Designing a minibinder for ribosomal protein uL23

The target is the bacterial large ribosomal subunit protein uL23.

Target sequence: MKLSHPYHVIKVPILSEESTIQTESKNKYTFKVDTRANKKQIREAIEQLFKDVTVVSVNTMNYKGKRSGSRGIGRPGRRADWKKAIITLQQGDTIDLI

Starting binder: MSFEEEMLEELEKNVEELERMGHSDAREKLEIVRKIAKKGGKKAEEVMMYAYLLFNAKIDGQINDEEIPRLFERKFMRLVEEAQ

Predicted starting complex, target first:
Amino acid sequence: MKLSHPYHVIKVPILSEESTIQTESKNKYTFKVDTRANKKQIREAIEQLFKDVTVVSVNTMNYKGKRSGSRGIGRPGRRADWKKAIITLQQGDTIDLI
Amino acid sequence: MSFEEEMLEELEKNVEELERMGHSDAREKLEIVRKIAKKGGKKAEEVMMYAYLLFNAKIDGQINDEEIPRLFERKFMRLVEEAQ
């Protein structure tokens, strides 16, 4: 897939106890990304979206869509699968998410 | 189409979704973003980028714990204040 803007690749920052520890100890940042994006596209999108950072590595993981625990108007079903990316930045570079 | 125009179109789509979900305050945030975008520059780009992330985090509310979107919202408002 050819992506013209990082906003088609990088979707949601993920903040959890685990991701926060990885940020503080290993300079890693976690995002939900487009399921079609490869590691090169993710790296380029991060560097365009967050200027002045250099990405050293990208690790991706695929997840099954989570079932809703609460009911909305519609019925629970399987949500779309999604992809998580863990981004390692060059030492000294940071992303300020909060 | 320019980067700013594409981003604002994406933000509009996000706000329409948030309104369908019952988040009535999203439209007000987008109007603030539109005003800042008219100024242009690096700060305006940061505000638009962060609004995109914030709105997506609200739309996909299961990715993060319930409290996390509030932290993103606070960061957004700080960026808005810095851009004004």
């Amino acid at each position: 897939m050819k992506l013209s803007h990082p906003y088609h690749v990088i979707k949601v920052p993920i903040l959890s106890e685990e991701s926060t520890i990885q940020t503080e100890s290993k300079n890693k940042y976690t995002f939900k990304v487009d399921t079609r994006a490869n590691k090169k596209q993710i790296r380029e999108a991060i560097e365009q979206l967050f200027k002045d950072v250099t990405v050293v590595s990208v690790n991706t993981m695929n997840y099954k869509g989570k079932r809703s625990g609460s009911r909305g108007i519609g019925r629970p079903g399987r949500r779309a699968d999604w992809k998580k990316a863990i981004i390692t930045l060059q030492q000294g570079d940071t992303i300020d998410l909060i | 189409m320019s980067f700013e125009e594409e981003m604002l179109e994406e933000l509009e789509k996000n706000v329409e979704e948030l309104e369908r979900m019952g988040h009535s305050d999203a439209r007000e945030k987008l109007e603030i973003v539109r005003k800042i975008a008219k100024k242009g520059g690096k700060k305006a780009e940061e505000v638009m980028m962060y609004a995109y992330l914030l709105f997506n985090a609200k739309i996909d509310g299961q990715i993060n714990d319930e409290e996390i979107p509030r932290l993103f919202e606070r960061k957004f408002m700080r960026l808005v204040e810095e851009a004004q």

Every structure and outcome here is a computed view of the interface, not a laboratory measurement.

1. Is the binder's N56D variant predicted to bind less or more avidly than the starting design? Result: Far less avidly. In helix 3 of the binder, N56 hydrogen bonds to the backbone of target K11, and with aspartate there the complex cannot be modelled reliably. Asparagine can donate a hydrogen bond and charged aspartate cannot, which probably matters beside this backbone. The starting design remains the running best.

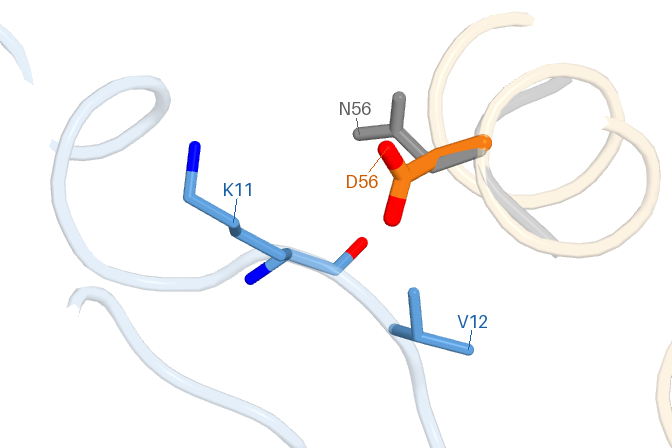
N56D laid onto the earlier design's pose near target K11 and V12, with the old side chain gray, the new one orange and target residues blue. Dashes in these pictures mark polar contacts in a single prediction; a bond that most other predictions lack is treated as absent in the text.

2. What is the computed verdict on E10Y, E45W, I68M and R78G together: tighter, looser or the same binding? Result: Looser. Binder Y10 in helix 1 now meets target Y7, and W45 in helix 3 lies against target P6, Y7 and L49. In helix 4, however, position 68 leaves target L15 and position 78 loses its hydrogen bond to the target's I98 backbone. The binder also shifts, and no single mutation can be blamed.

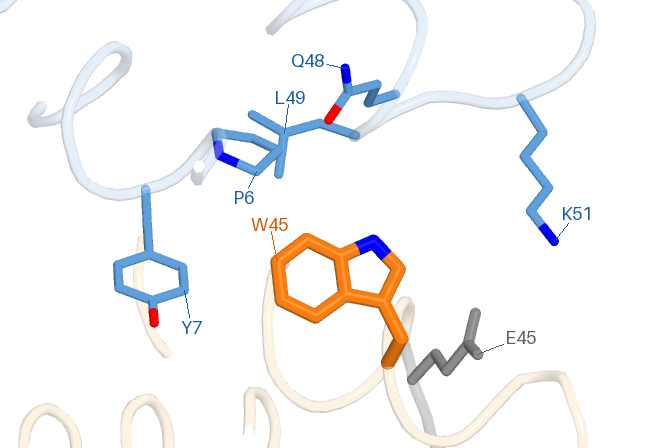
E45W with target P6, Y7, Q48, L49 and K51.

3. Are M7R and Q62D expected to be a help, a hindrance or neither for binding? Result: A help. R7 in helix 1 rests against target Y7 as methionine did, while loop position 62 gives up its hydrogen bond to target R79. The benefit may lie elsewhere: the backbones of binder M48 and M49 now hydrogen bond to target Y7, and binder E10 packs against target H8. Both mutations are carried forward.

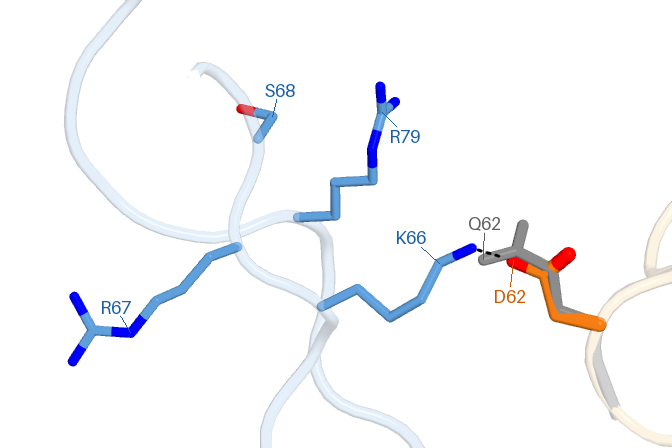
Q62D with target K66, R67, S68 and R79.

4. Which word fits the modelled binding with Y52N and N64I: stronger or weaker? Result: Much weaker. Binder Y52 in helix 3 covers target Y7 and bonds to its backbone, while loop residue N64 hydrogen bonds to the backbone of target P13 and L15. The variant has no dependable placement. Asparagine lacks the ring and isoleucine's side chain cannot hydrogen bond, so either loss could be responsible.

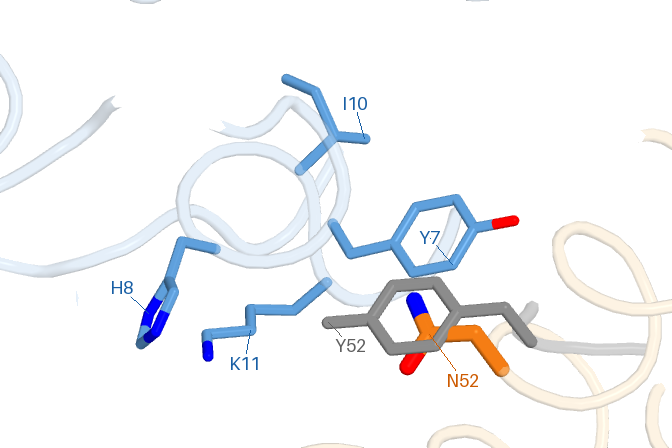
Y52N with target Y7, H8, I10 and K11.

5. With L53Y and F72L, is the design predicted to bind less or more avidly than the running best? Result: Far less avidly. Tyrosine extends the reach of helix 3 position 53 from target P13 to K11 and V12. In helix 4, F72 spans target P13, L15 and I98, whereas leucine only grazes V12 and P13. Losing that hydrophobic cover is a plausible cost, though this step does not separate the mutations.

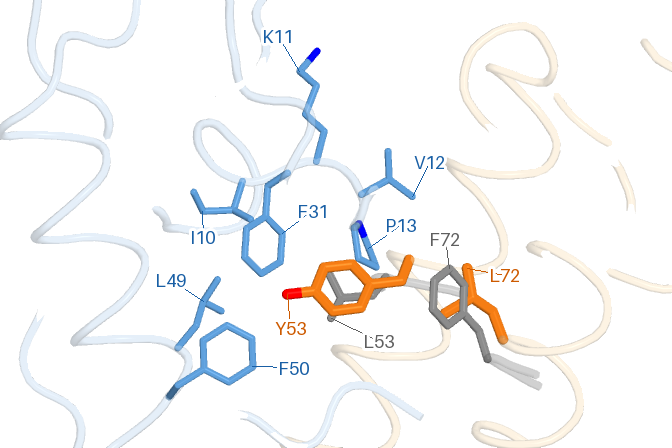
L53Y and F72L with target residues including K11, V12, P13 and F50.

6. Give a predicted verdict on E10M: tighter, looser or the same binding? Result: Tighter. In helix 1, glutamate touches target Y7 and H8 and hydrogen bonds to H8. Methionine keeps the packing without the bond, suggesting that a flexible, uncharged side chain suits these rings better. E10M joins the running best.

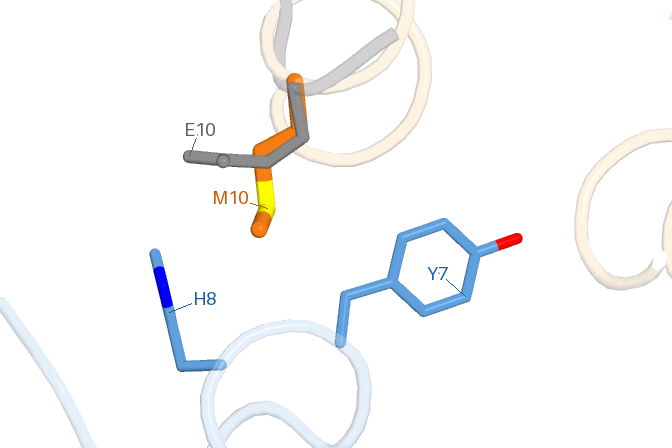
E10M with target Y7 and H8.

7. Do R7K and F72L help or hinder modelled binding? Result: They hinder it greatly. Binder K7 keeps target Y7 and adds H5, but L72 retains only target P13, letting go of L15 and I98. Binder K75 also leaves target I98, and binder E45 loses its salt bridge to target K51. F72L again accompanies a large drop, hinting that leucine is too small here, although it is not tested alone.

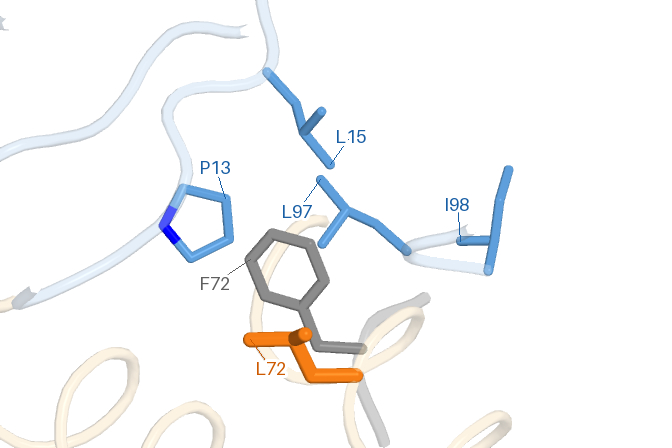
F72L with target P13, L15, L97 and I98.

8. Pick a word for the L53F variant's computed binding: stronger or weaker? Result: Weaker. Leucine sits against target P13, and phenylalanine adds K11 and F50. Binder Y50 and K75 gain hydrogen bonds to the target backbone, while binder I63 leaves target V12. These contacts do not readily explain the decline: touching more of the target need not improve a design.

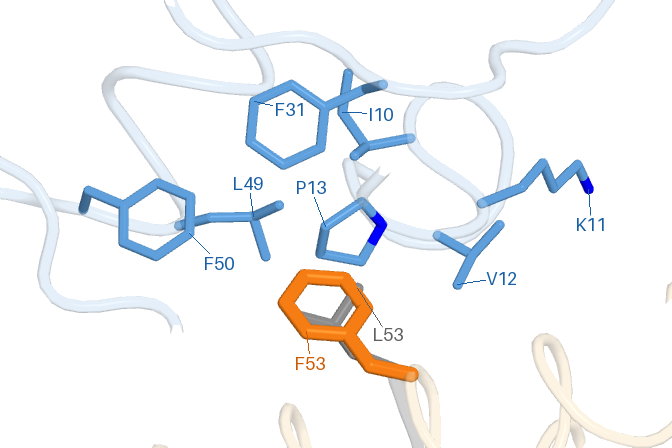
L53F with target residues including K11, P13 and F50.

9. Is the L71K variant expected to bind less or more avidly? Result: Far less avidly. Either side chain at this helix 4 position contacts target I98. With lysine, though, binder K75 slips off that isoleucine and binder R78 loses its bond to the same residue's backbone. A charged group probably suits this hydrophobic spot poorly, and a new salt bridge from binder K75 to target D96 does not compensate.

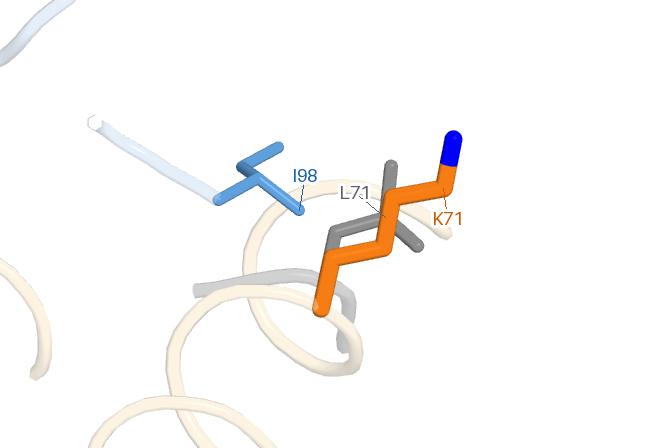
L71K with target I98.

10. What is the prediction for I63D: tighter, looser or unchanged binding? Result: Much looser. Binder loop residue I63 nestles among target V12, I14, K32 and W82. Aspartate keeps only K32, forming a salt bridge, and binder F72 loses target I98. An ion pair appears to be a poor exchange for filling this largely nonpolar patch.

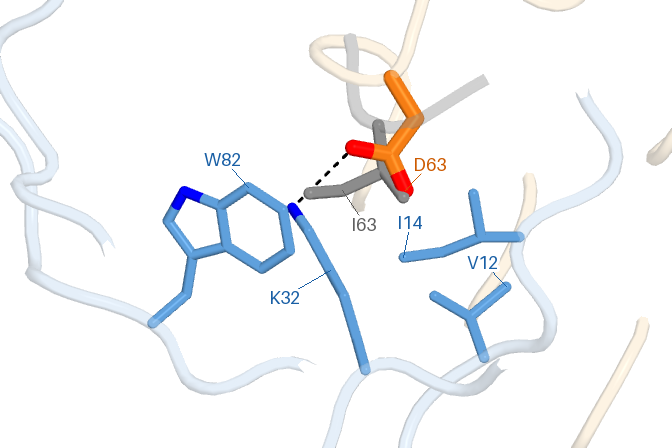
I63D with target V12, I14, K32 and W82.

11. Is R7M a help, a hindrance or neither for predicted binding? Result: A hindrance. The restored methionine still lies against target Y7, and binder F3 joins it, but the backbone hydrogen bonds from binder M48 and M49 to that tyrosine vanish. They arrived with arginine in step 3, so R7 may help position the target's ring against helix 3.

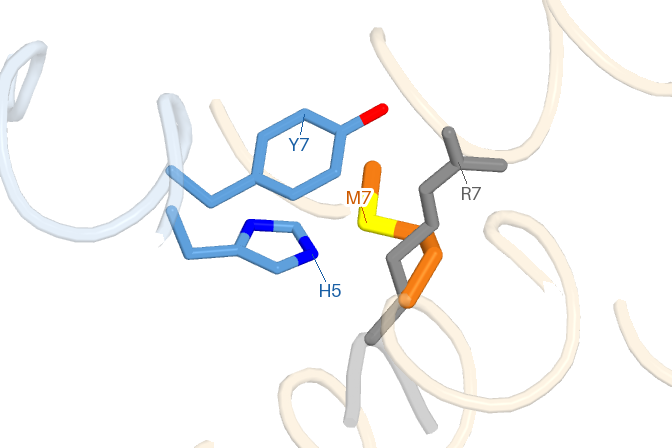
R7M with target H5 and Y7.

12. Is computed binding stronger or weaker with M48Y, M49W, Y52I and N56D? Result: Much weaker. In the running best, these helix 3 positions hydrogen bond to target Y7 and K11 and cover target L49 and F50. The variant yields no trustworthy arrangement on the target. N56D alone had that effect in step 1 and may suffice here, so little can be concluded about the others.

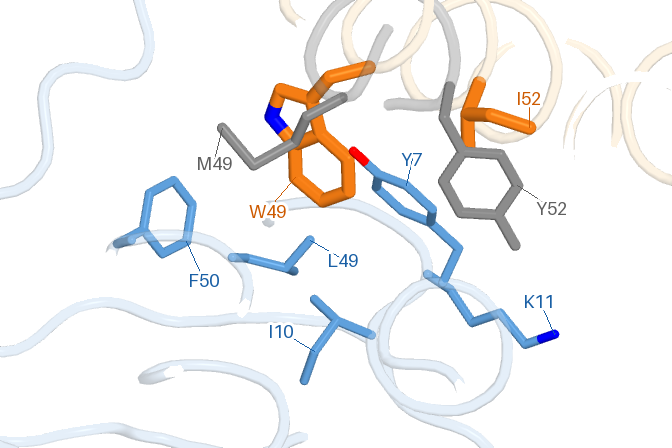
M49W and Y52I with target Y7, I10, K11, L49 and F50.

13. Does K75L leave the modelled binder holding its target less or more avidly? Result: Far less avidly. K75 in helix 4 lies along target L97 and I98, and with leucine the binder's placement becomes uncertain. Nonpolar neighbours might seem to invite leucine, but lysine's long reach or its charge near target D96 may be needed.

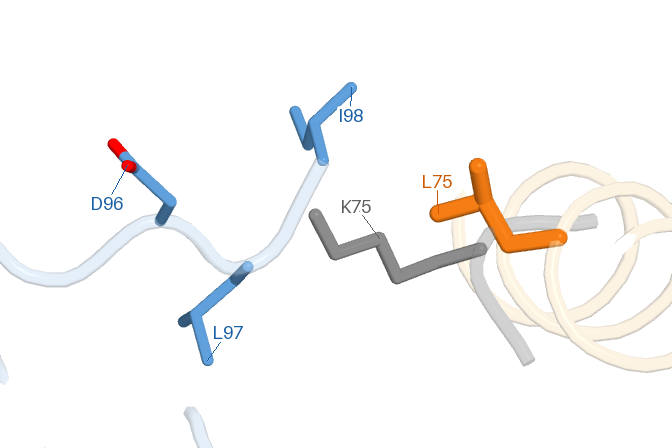
K75L with target D96, L97 and I98.

14. What is the computed verdict on M10I, L53F, A57G and D60S: tighter, looser or the same? Result: Much looser. Binder I10 adds target H5, binder F53 adds target F50, and position 57 still only brushes target V12. In the loop, S60 replaces a salt bridge to target K32 with a hydrogen bond, and binder I63 loses target V12. The lost charge pair or a helix-loosening glycine could contribute, as could L53F, which was unfavorable alone.

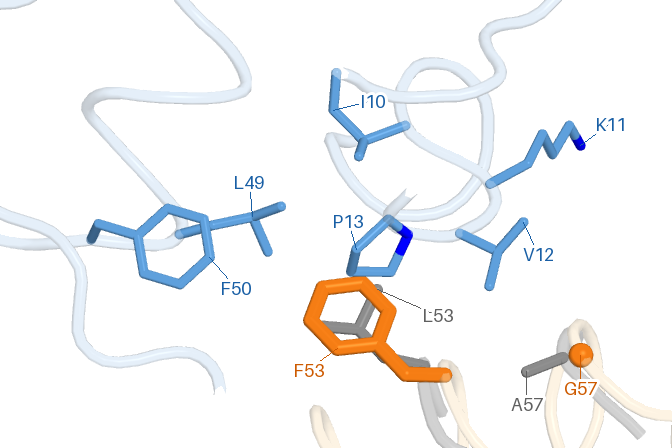
L53F and A57G with target residues including V12, P13 and F50.

15. Would you expect I68V and L71K to help or hinder binding? Result: A large predicted hindrance. In helix 4, V68 still meets target L15 and K71 still meets target I98, while binder K75 gains a salt bridge to target D96. The contacts do not account for the drop, but step 9 makes L71K the likelier cause.

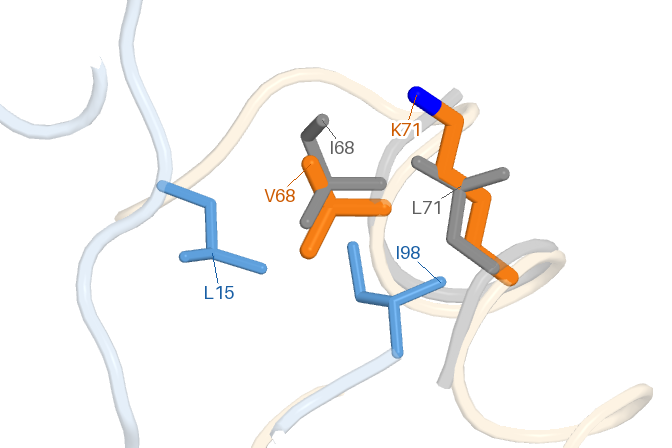
I68V and L71K with target L15 and I98.

16. Which describes predicted binding with K42E, Y52H, L53F and I68V: stronger or weaker? Result: Stronger. Binder H52 preserves tyrosine's contacts with target Y7 and adds a hydrogen bond to the target's I10 backbone. Binder F53 covers target P13 and F50, V68 stays on target L15, and helix 3 position 42 makes no lasting contact either way. Elsewhere, binder M10 reaches target H5, binder Y50 bonds to the target's L97 backbone, and target V12 passes from binder I63 to F72. Since L53F alone was unfavorable, context matters; perhaps the smaller histidine accommodates the neighbouring ring, but no mutation can be singled out. All four are carried forward.

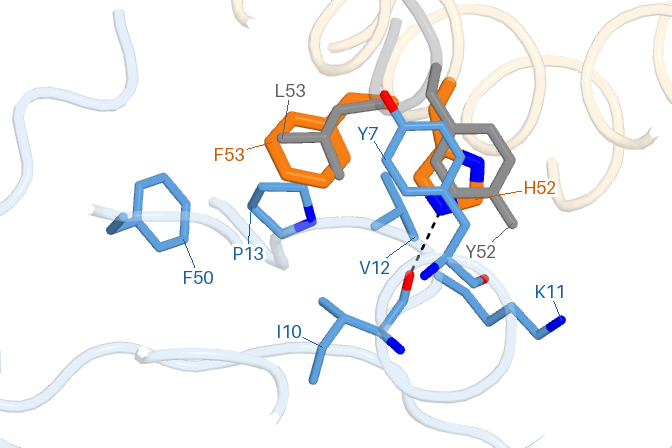
L53F and Y52H with target Y7, I10, K11, V12, P13 and F50.

17. With F53D and D60Q, is the design computed to bind less or more avidly? Result: Far less avidly. Binder F53 covers target P13 and F50, and D60 pairs with target K32; the variant finds no convincing way to dock. Putting a charge on the hydrophobic patch and removing one from the salt bridge may both be costly.

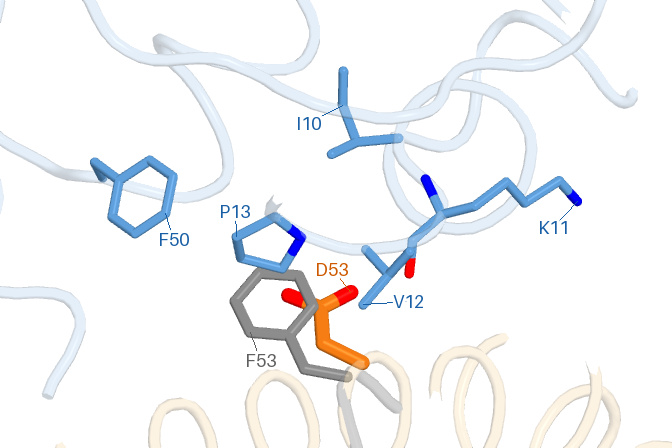
F53D laid onto the earlier design's pose, with target I10, K11, V12, P13 and F50.

18. Give a modelled verdict on R34K and M49L: tighter, looser or the same binding? Result: About the same. Position 34 in helix 2 has no consistent target contact with either residue. Binder L49 keeps methionine's backbone bond to target Y7 and its packing against target L49 and F50, and now also leans on Y7. Binder F3 gains target P6, while binder E45 loses its salt bridge to target K51. Neither mutation is kept.

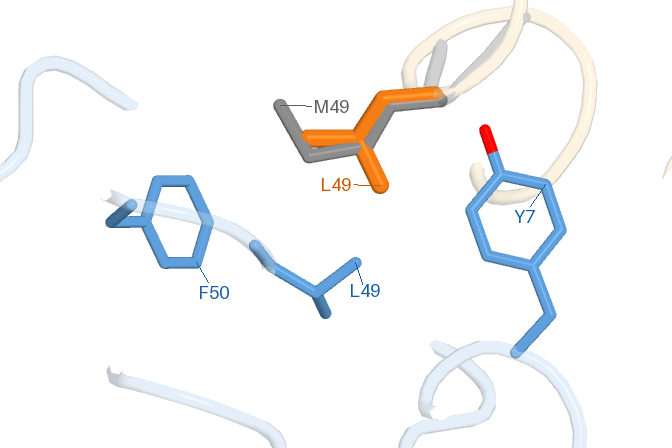
M49L with target Y7, L49 and F50.

19. Is M49L alone a help, a hindrance or neither for predicted binding? Result: Neither, really. Leucine again preserves the contacts with target Y7, L49 and F50 and adds packing against Y7. Either medium-sized hydrophobic residue seems adequate, and comparison with step 18 suggests that R34K matters little. The running best retains M49.

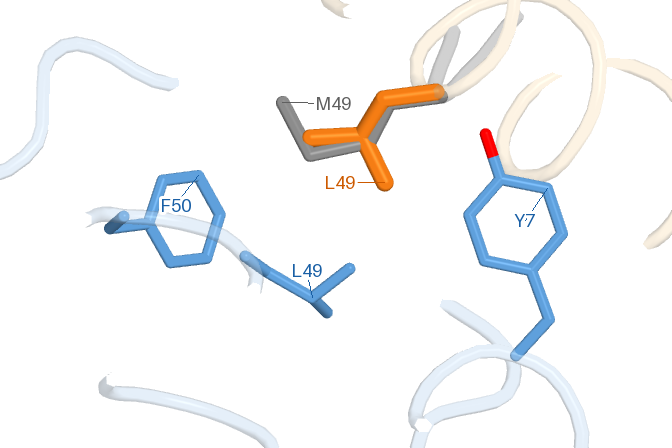
M49L beside target Y7, L49 and F50.

The overall best is the design from step 16, which is predicted to be far better than the start. It carries M7R, E10M, K42E, Y52H, L53F, Q62D and I68V.

Final binder: MSFEEERLEMLEKNVEELERMGHSDAREKLEIVRKIAKKGGEKAEEVMMYAHFLFNAKIDGDINDEEVPRLFERKFMRLVEEAQ

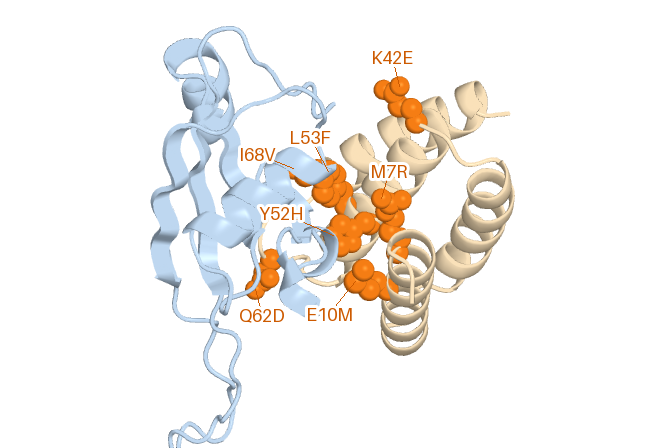
The whole final complex, with the target pale blue, the binder pale orange and side chains that differ from the start as orange spheres.

What does this target want from a binder? The predictions favor hydrophobic cover combined with hydrogen bonds to the target's backbone. Around target Y7 and H8, they prefer arginine to methionine at binder position 7 and methionine to glutamate at 10, while position 49 accepts methionine or leucine. Along the target backbone from Y7 to L15, they favor neutral hydrogen-bonding side chains: binder H52, N56 and N64, with the clearest evidence for N56.

The favored hydrophobic cover puts binder I63 against target I14 and W82, V68 or I68 against target L15, L71 against target I98, and the ring of F72 across target P13, L15 and I98. Binder position 53 suits leucine, or phenylalanine in the company of the other step 16 mutations. The best predicted design also keeps binder D60 paired with target K32, and binder K75 and R78 at the target's C-terminal end.

The predictions argue against aspartate at binder positions 56 and 63, lysine at 71 and leucine at 75. From combined mutations only, they also disfavor aspartate at 53 and shrinking F72. Extra contacts or a new salt bridge are no assurance of better predicted binding, especially when they displace hydrophobic packing.